# Minibinder design review: a Chitinophagia peptidase S24/S26 domain protein

The target is a peptidase S24/S26A/S26B/S26C domain-containing protein from Chitinophagia.

Target sequence: MSYPTRTVRTIPFFDMSVQAGFPSPANDYLEERLNLNDLLINHPESTFLVRCTGDSMLNAFIPPTCLLLVDRSVKAQNGDIVLAHLNGEFTVKYLQRNDFKCRLLSGNKKYPDIEVTPEMELVVWGVVTKIISDPKER

Starting binder: DEKEELLELIIEFLSKYYSEEQIESIYNIVAGNPEDPLDTPEEVYKQWSIALSLMSKEIAKELKKLYDEFQQ

Predicted starting complex, target first:
């Protein structure tokens, strides 16, 4: 049996964007309550949060101080934003990978892209699945 | 079988710093991607070292000392 648990928190959801081109109060005009964990997290056991500290992904809407949900169980694909461990350091980049090459691309022109060579120790640790930012934090 | 021996040493080491529930959570993250194999002691060390460096670089350095002794 589980431990005594904290209160499960839900918040109201007002989905104003589900109209199908006409006003229809009967269509998708629902007030419902959602648990953010269920909304945001597909694989709770393999998902964790990290805080972004740099601005190399600013044009990917990842400003400094935002929180990233990272899912380690998701197979990284070309074009994904990944948490990578490269030469002993974590970094957040776009993954460009095919059978012949691997690059880590910055989402900020101020930063160089990284060509991953055989001498580098790259582990794509997980895929960034959600970006959570505070519009007042810079 | 050496990988299992190393894993037991890692868990015993981590119990000084973390609860059983925390260690289980870290283990799930370490083991969460089948493309990152855990078939040898070197692979076990690599993935645990990466995971622990998210939490504490100091503890990750202590894990390296444990692994160096394991290899002797």
């Amino acid at each position: 049996m589980s431990y005594p648990t904290r209160t499960v928190r839900t918040i109201p959801f007002f989905d104003m964007s589900v109209q199908a081109g006409f006003p229809s109060p009967a269509n998708d005009y629902l007030e419902e309550r959602l648990n953010l964990n269920d909304l945001l997290i597909n694989h709770p056991e393999s998902t964790f949060l990290v805080r972004c500290t740099g601005d190399s992904m600013l044009n990917a809407f990842i400003p400094p101080t935002c929180l990233l949900l990272v899912d380690r169980s998701v197979k990284a694909q070309n074009g994904d934003i990944v948490l990578a461990h490269l030469n002993g350091e974590f970094t957040v980049k776009y993954l460009q990978r095919n059978d012949f090459k691997c690059r880590l691309l910055s989402g900020n022109k101020k930063y160089p892209d990284i060509e991953v060579t055989p001498e580098m120790e790259l582990v794509v640790w997980g895929v960034v699945t959600k970006i959570i930012s505070d519009p007042k934090e810079r | 079988d050496e990988k299992e021996e190393l894993l037991e040493l890692i868990i015993e080491f981590l119990s000084k710093y973390y609860s059983e529930e925390q260690i289980e959570s870290i283990y799930n993250i370490v083991a969460g991607n089948p493309e990152d194999p855990l078939d040898t002691p070197e692979e076990v060390y690599k993935q645990w070292s990466i995971a622990l460096s998210l939490m504490s670089k100091e503890i990750a350095k202590e894990l390296k000392k444990l692994y160096d002794e394991f290899q002797q």

Every structure and binding outcome here comes from prediction, not measurement.

Design 1. Asn33Ser and Glu58Gly are made together in the starting binder. Loop residue Asn33 packs against target Arg72 and hydrogen-bonds to its backbone, while Glu58 has no lasting target contact. In this binder, the pair is predicted to boost binding. Ser33 keeps only the packing. Binder Pro34 now meets target Ser73 and Lys75, and binder Glu35 pairs with target Arg97, although the salt bridge from binder Lys57 to target Glu89 disappears. A smaller residue may let the loop settle closer, but neither replacement is tested alone. This design becomes the parent.

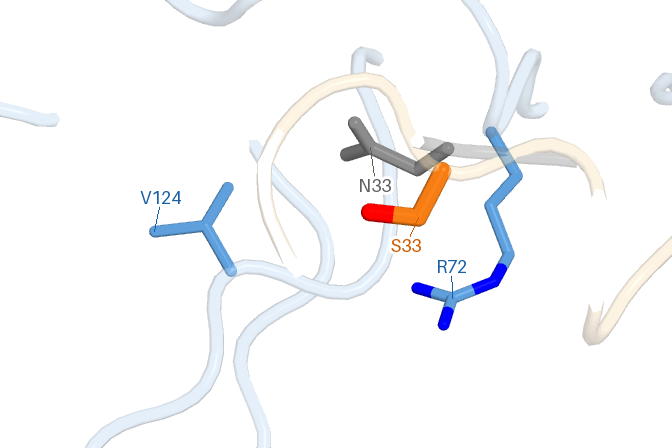
Asn33Ser near target Arg72 and Val124, with the old side chain gray, the new one orange and target residues blue. The close-ups each come from a single predicted structure, whose polar contacts are dashed; some don't hold up in repeat predictions, and the text doesn't count them.

Design 2. Leu54Tyr changes a helix 3 residue that rests on target Phe48, Phe90 and Trp125. The predicted interaction with the target suffers greatly. No reliable bound arrangement emerges, so the new contacts are unknown. This aromatic patch may lack room for a rigid ring and its hydroxyl. The parent stays.

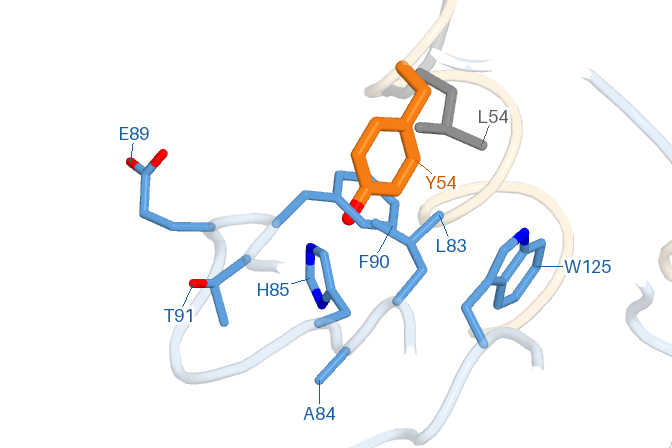
Leu54Tyr laid onto the parent's pose, near target Leu83, His85, Phe90 and Trp125.

Design 3. Asp36Tyr replaces a binder loop residue that forms a salt bridge with target Arg72. The expected effect on affinity is beneficial. Tyr36 packs against target Val123 and Val124 and hydrogen-bonds to the Val124 backbone. Covering this nonpolar strand and satisfying a backbone group probably outweighs losing the salt bridge and the packing of binder Glu35 on target Lys75. Tyr36 is carried forward.

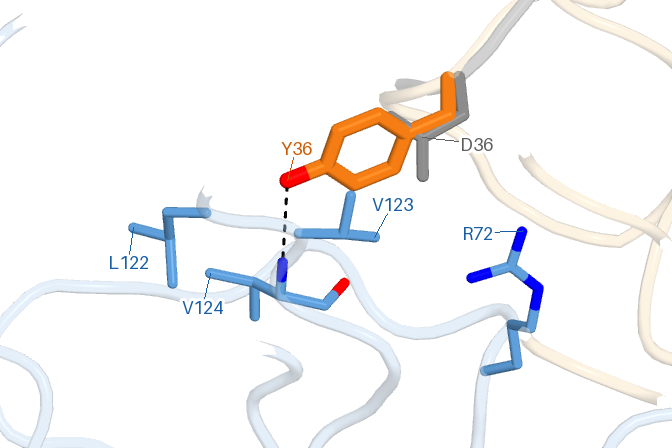
Asp36Tyr with target Arg72, Leu122, Val123 and Val124.

Design 4. Ala51Gly and Ser53Lys both fall in binder helix 3, where Ala51 contacts target Trp125 and Ser53 grazes target His85 and Phe90. The variant is predicted to be better able to bind the target. Gly51 hardly reaches Trp125, but binder Ile29 and Val30 now pack there. Lys53 hydrogen-bonds to target His85 and the Gly88 backbone, and the bridge from binder Lys57 to target Glu89 returns. Lysine's reach and the space freed by glycine may both contribute. Both replacements join the parent.

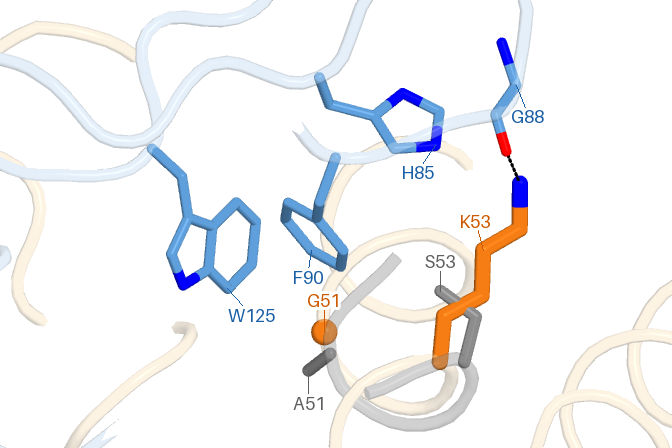
Ser53Lys and Ala51Gly with target His85, Gly88, Phe90 and Trp125.

Design 5. Ile50Leu alters a helix 3 side chain seated among target His85, Phe90, Val123 and Trp125. In this binder, the replacement reduces predicted binding. Leu50 touches the same residues, and binder Lys53 and Leu54 gain packing on target Phe90 and Leu83, respectively, but binder Ile29 leaves Trp125. The contacts give no clear explanation, though isoleucine's branching may fit better. The parent keeps Ile50.

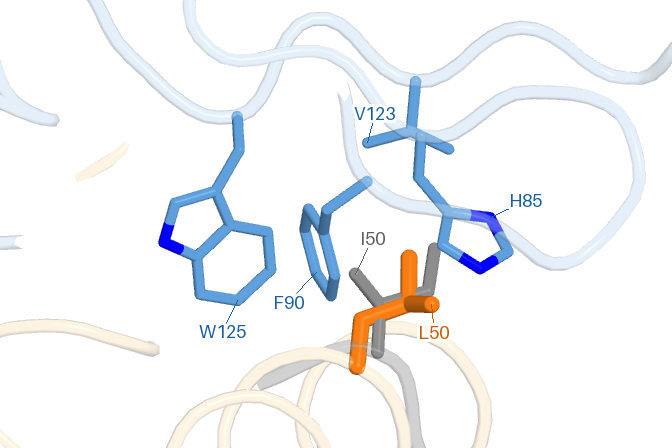
Ile50Leu among target His85, Phe90, Val123 and Trp125.

Design 6. Val30Ala is combined with Leu54Ile. Binder Val30, in helix 2, packs on target Trp125 and makes a backbone hydrogen bond to target Arg72; binder Leu54 covers the aromatic patch. The modelled interaction suffers badly. Ala30 loses both contacts and only brushes Arg72, whereas Ile54 retains leucine's partners. That points toward position 30, but a poorer fit of isoleucine cannot be excluded. Neither is kept.

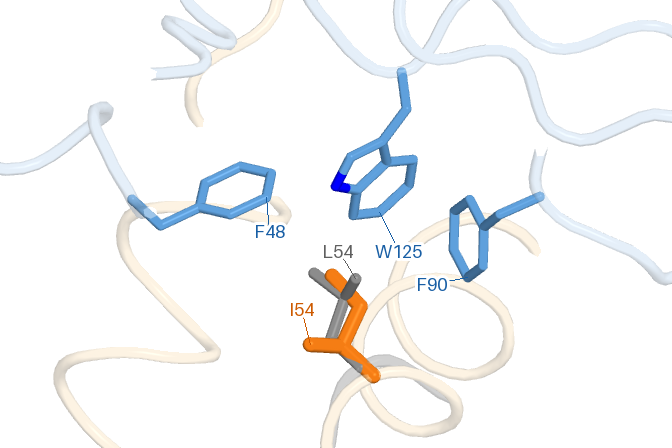
Leu54Ile against target Phe48, Phe90 and Trp125.

Design 7. Gln47Phe replaces a helix 3 amide that hydrogen-bonds to target Arg72. The expected effect on affinity is strongly detrimental. The complex cannot be modelled with confidence. Phenylalanine cannot accept that hydrogen bond, and its bulk may crowd the arginine. Gln47 remains.

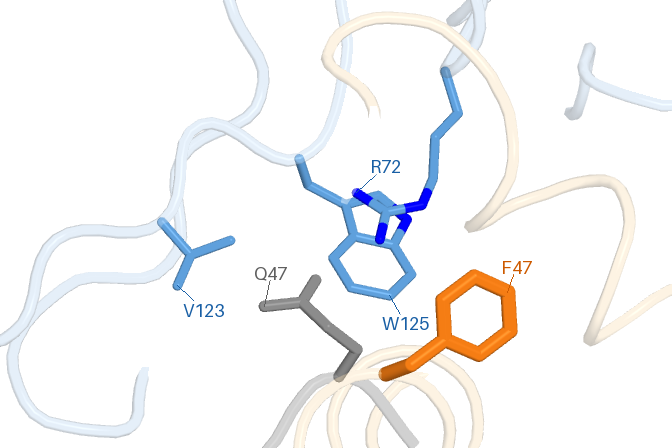
Gln47Phe laid onto the parent's pose, near target Arg72, Val123 and Trp125.

Design 8. Leu54Arg and Lys57Gly change the binder's leucine on the aromatic patch and the helix 4 lysine paired with target Glu89. The variant is predicted to be far less able to bind, and no dependable pose is found. Burying a charge among nonpolar rings is probably costly, while glycine gives up the salt bridge and may loosen the helix. The effects cannot be separated, and both replacements are dropped.

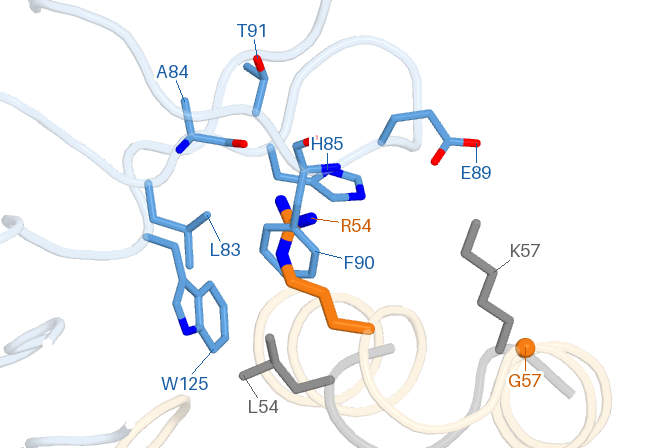
Leu54Arg and Lys57Gly laid onto the parent's pose, near target His85, Glu89, Phe90 and Trp125.

Design 9. Lys53Asn changes the binder residue that hydrogen-bonds to target His85 and the Gly88 backbone. In this binder, the replacement is expected to reduce binding. Asn53 only skims target His85, Gly88 and Phe90. Like the original serine, it seems too short to make those bonds. The parent retains Lys53.

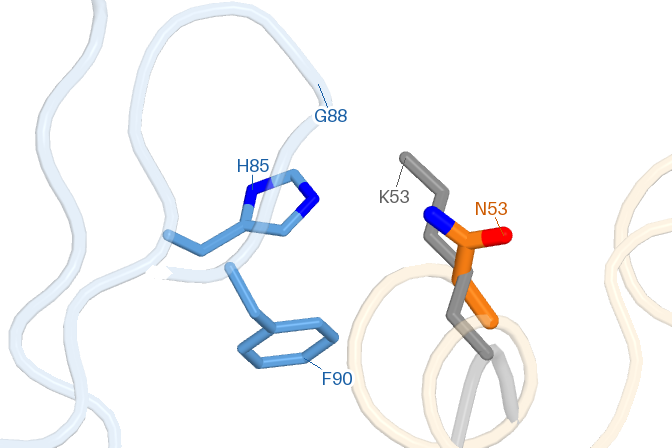
Lys53Asn beside target His85, Gly88 and Phe90.

Design 10. Glu35Leu accompanies Gln47Glu. Binder Glu35 lies against target Lys75 and pairs with target Arg97, while binder Gln47 hydrogen-bonds to target Arg72. The predicted interaction suffers severely. Leu35 trades its salt bridge for packing on target Ser73, Val74 and Lys75. Glu47 forms a salt bridge with Arg72, and binder Ser33 bonds to that arginine's backbone. However, binder Ile29, Pro34 and Tyr36 lose packing on target Trp125, Lys75 and Val123, respectively. Either replacement could be unsettling the fit, and neither is kept.

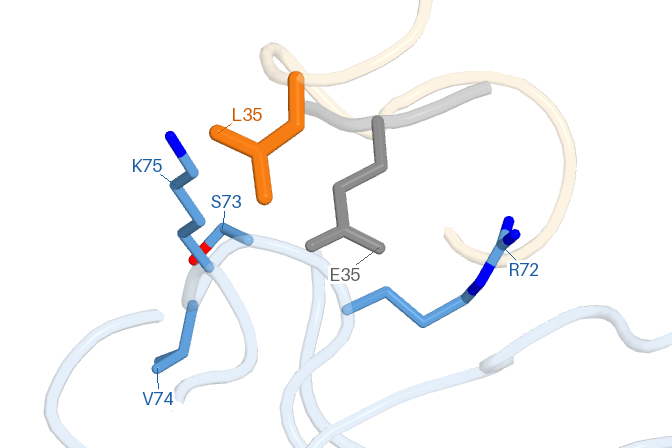
Glu35Leu with target Arg72, Ser73, Val74 and Lys75, the parent laid onto the new pose.

Design 11. Gly32Ala adds a methyl group at the end of binder helix 2, where glycine scarcely touches target Arg72 and Ser73. The computed effect on affinity is beneficial. Ala32 packs against both, and against target Ser46, with no contacts lost elsewhere. The methyl probably fills a small gap and may also steady the helix. This design becomes the parent.

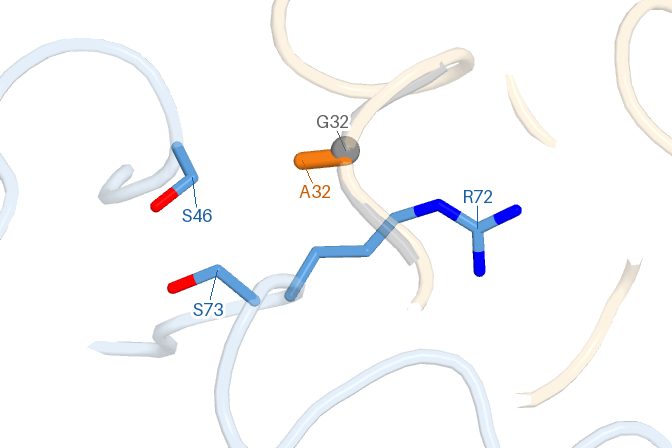
Gly32Ala with target Ser46, Arg72 and Ser73.

Design 12. Ile29Ala is paired with Lys46Arg. Binder Ile29, in helix 2, packs against target Ser46, Phe48, Arg72 and Trp125, and its backbone bonds to Arg72. Binder Lys46, in helix 3, lightly touches target Glu121 and Val123. The variant is predicted to be much less able to bind. Ala29 keeps only the backbone bond, and binder Val30 and Ala32 lose packing on Trp125 and Arg72, respectively. Arg46 gains a salt bridge to Glu121. Lost nonpolar packing is the likelier cause, though neither change is isolated. The parent stays.

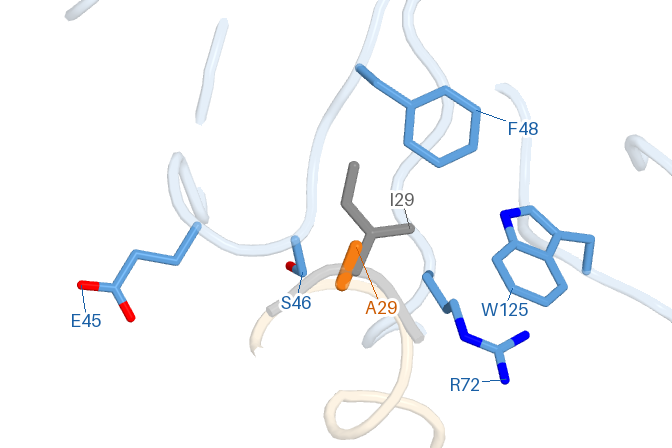
Ile29Ala with target Ser46, Phe48, Arg72 and Trp125.

Design 13. Ile50Tyr puts a ring where the binder's isoleucine meets target His85, Phe90, Val123 and Trp125. In this binder, it sharply reduces predicted binding. Tyr50 misses Phe90, binder Ile29 leaves Trp125, and binder Lys53 loses its bond to target Gly88. As with leucine, a different shape here appears to disturb packing elsewhere. Ile50 is retained.

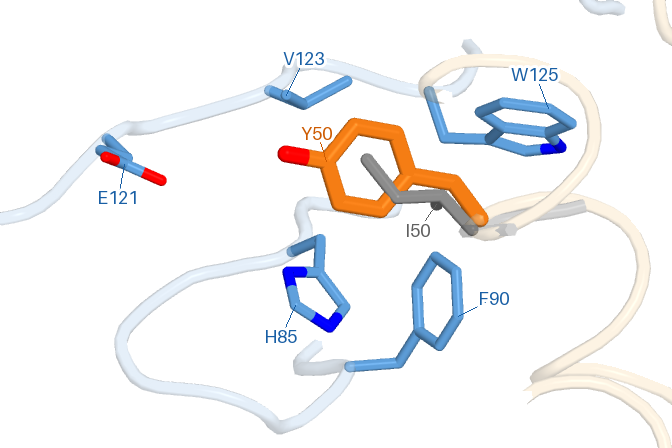
Ile50Tyr among target His85, Phe90, Val123 and Trp125.

Design 14. Ile29Leu and Ile50Met replace the binder isoleucines that both contact target Trp125, with Ile29 also reaching target Ser46, Phe48 and Arg72, and Ile50 reaching target His85, Phe90 and Val123. The modelled interaction suffers greatly. Leu29 keeps its backbone bond but stops packing on Arg72 and Trp125. Met50 loses Phe90, and binder Val30 loses Trp125. Both replacements are nonpolar, so shape probably matters, though their separate costs are unknown. Neither is carried forward.

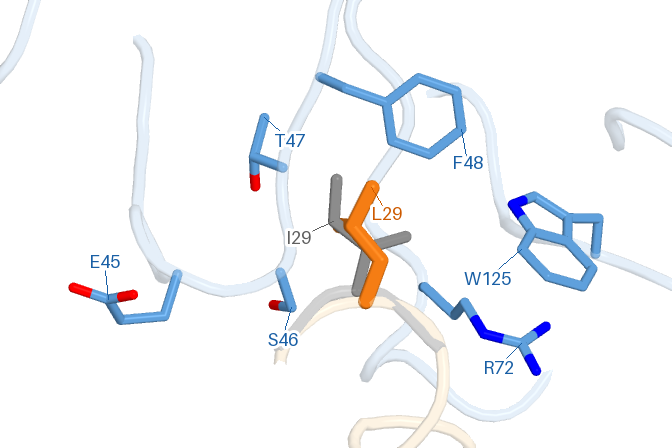
Ile29Leu with target Ser46, Phe48, Arg72 and Trp125.

Design 15. Ser33Glu places an acid at the binder loop position that packs on target Arg72. The expected effect on affinity is strongly detrimental. Glu33 keeps that packing and adds a salt bridge to Arg72, but binder Tyr36 stops packing on target Val124. The longer side chain may distort the loop, costing more than the charge pair returns. Ser33 stays.

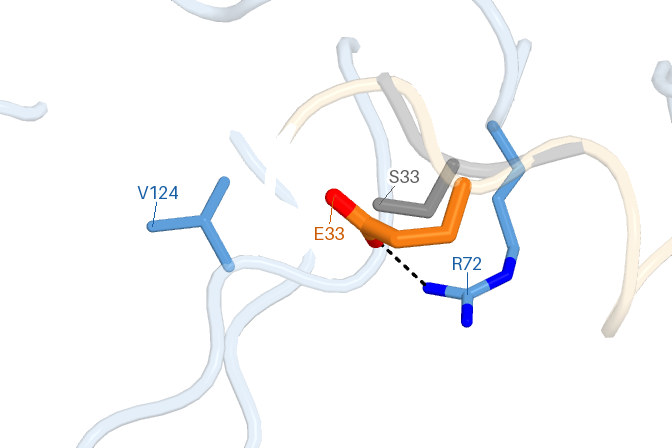
Ser33Glu near target Arg72 and Val124.

Design 16. Ser33Leu puts a nonpolar side chain at the same binder position against target Arg72. The variant is predicted to be far less able to bind. No trustworthy pose is available to inspect. Together with glutamate, this suggests that the position has little room, whatever the charge. The parent is unchanged.

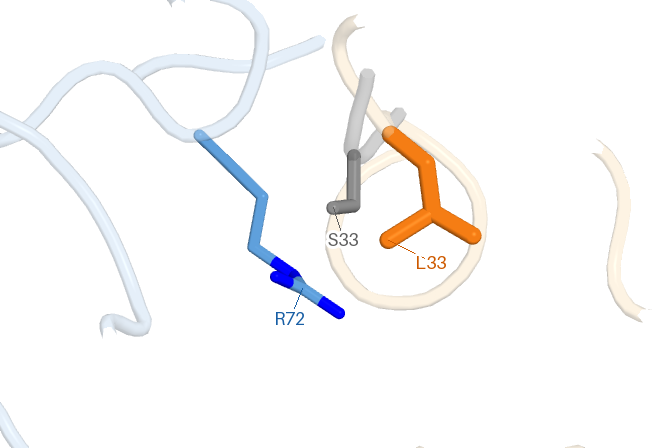
Ser33Leu beside target Arg72.

Design 17. Val30Gln is combined with Lys53Asn. Binder Val30 packs on target Trp125 and bonds through its backbone to target Arg72; binder Lys53 bonds to target His85 and Gly88. In this binder, the pair greatly reduces predicted binding. Gln30 still touches Trp125 but loses the Arg72 bond, and Asn53 again makes only glancing contact. Binder Ile29 and Leu54 leave Trp125, while binder Glu35 and Leu54 gain contacts with target Ala76 and Val50, respectively. Lys53Asn alone costs less in an earlier parent, so Val30Gln probably adds to the loss. Neither is kept.

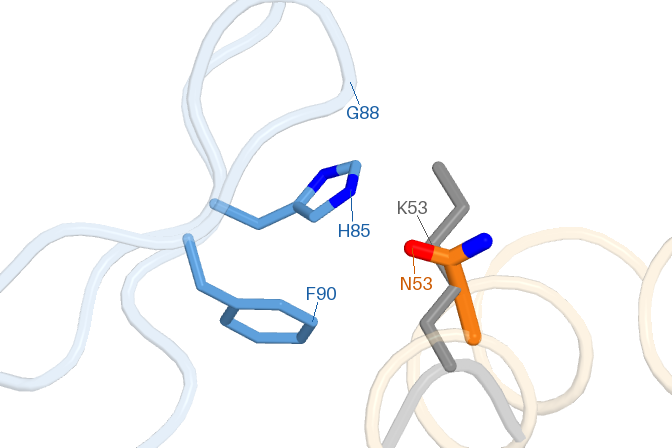
Lys53Asn with target His85, Gly88 and Phe90.

The best binder is design 11, carrying Gly32Ala, Asn33Ser, Asp36Tyr, Ala51Gly, Ser53Lys and Glu58Gly. Its interface is modelled with confidence, and it is predicted to bind far better than the starting binder.

Final binder: DEKEELLELIIEFLSKYYSEEQIESIYNIVAASPEYPLDTPEEVYKQWSIGLKLMSKGIAKELKKLYDEFQQ

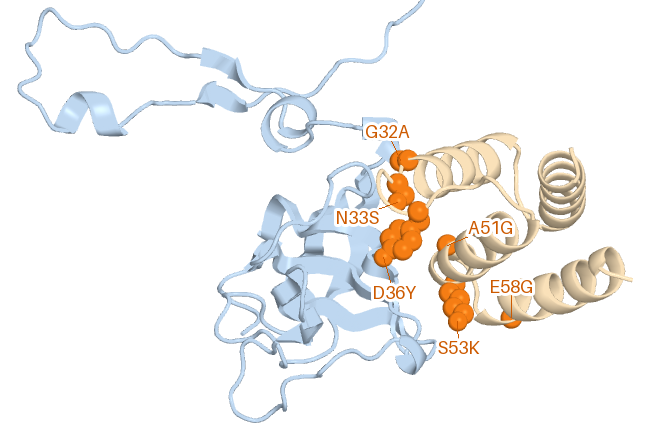
The final complex, with the target pale blue, the binder pale orange and side chains that differ from the start as orange spheres.

The predictions favor closely fitted aliphatic side chains over target Phe48, Phe90, Val123 and Trp125, supplied by binder Ile29, Val30, Ile50 and Leu54. Every design that changes one of these fares worse, even with a similar residue, although only positions 50 and 54 are tested alone.

Around target Arg72, they favor backbone hydrogen bonds from binder positions 29 and 30, a neutral amide at 47, and small residues, alanine at 32 and serine at 33. At the edges, they favor binder Tyr36 against target Val123 and Val124, and a long hydrogen-bond donor, binder Lys53, reaching target His85 and Gly88. Binder Glu35 and Lys57 pair with target Arg97 and Glu89, but their individual value is untested.

The predictions argue against aromatic replacements at binder positions 47, 50 and 54, larger side chains at 33, and new salt bridges that come at the expense of existing packing.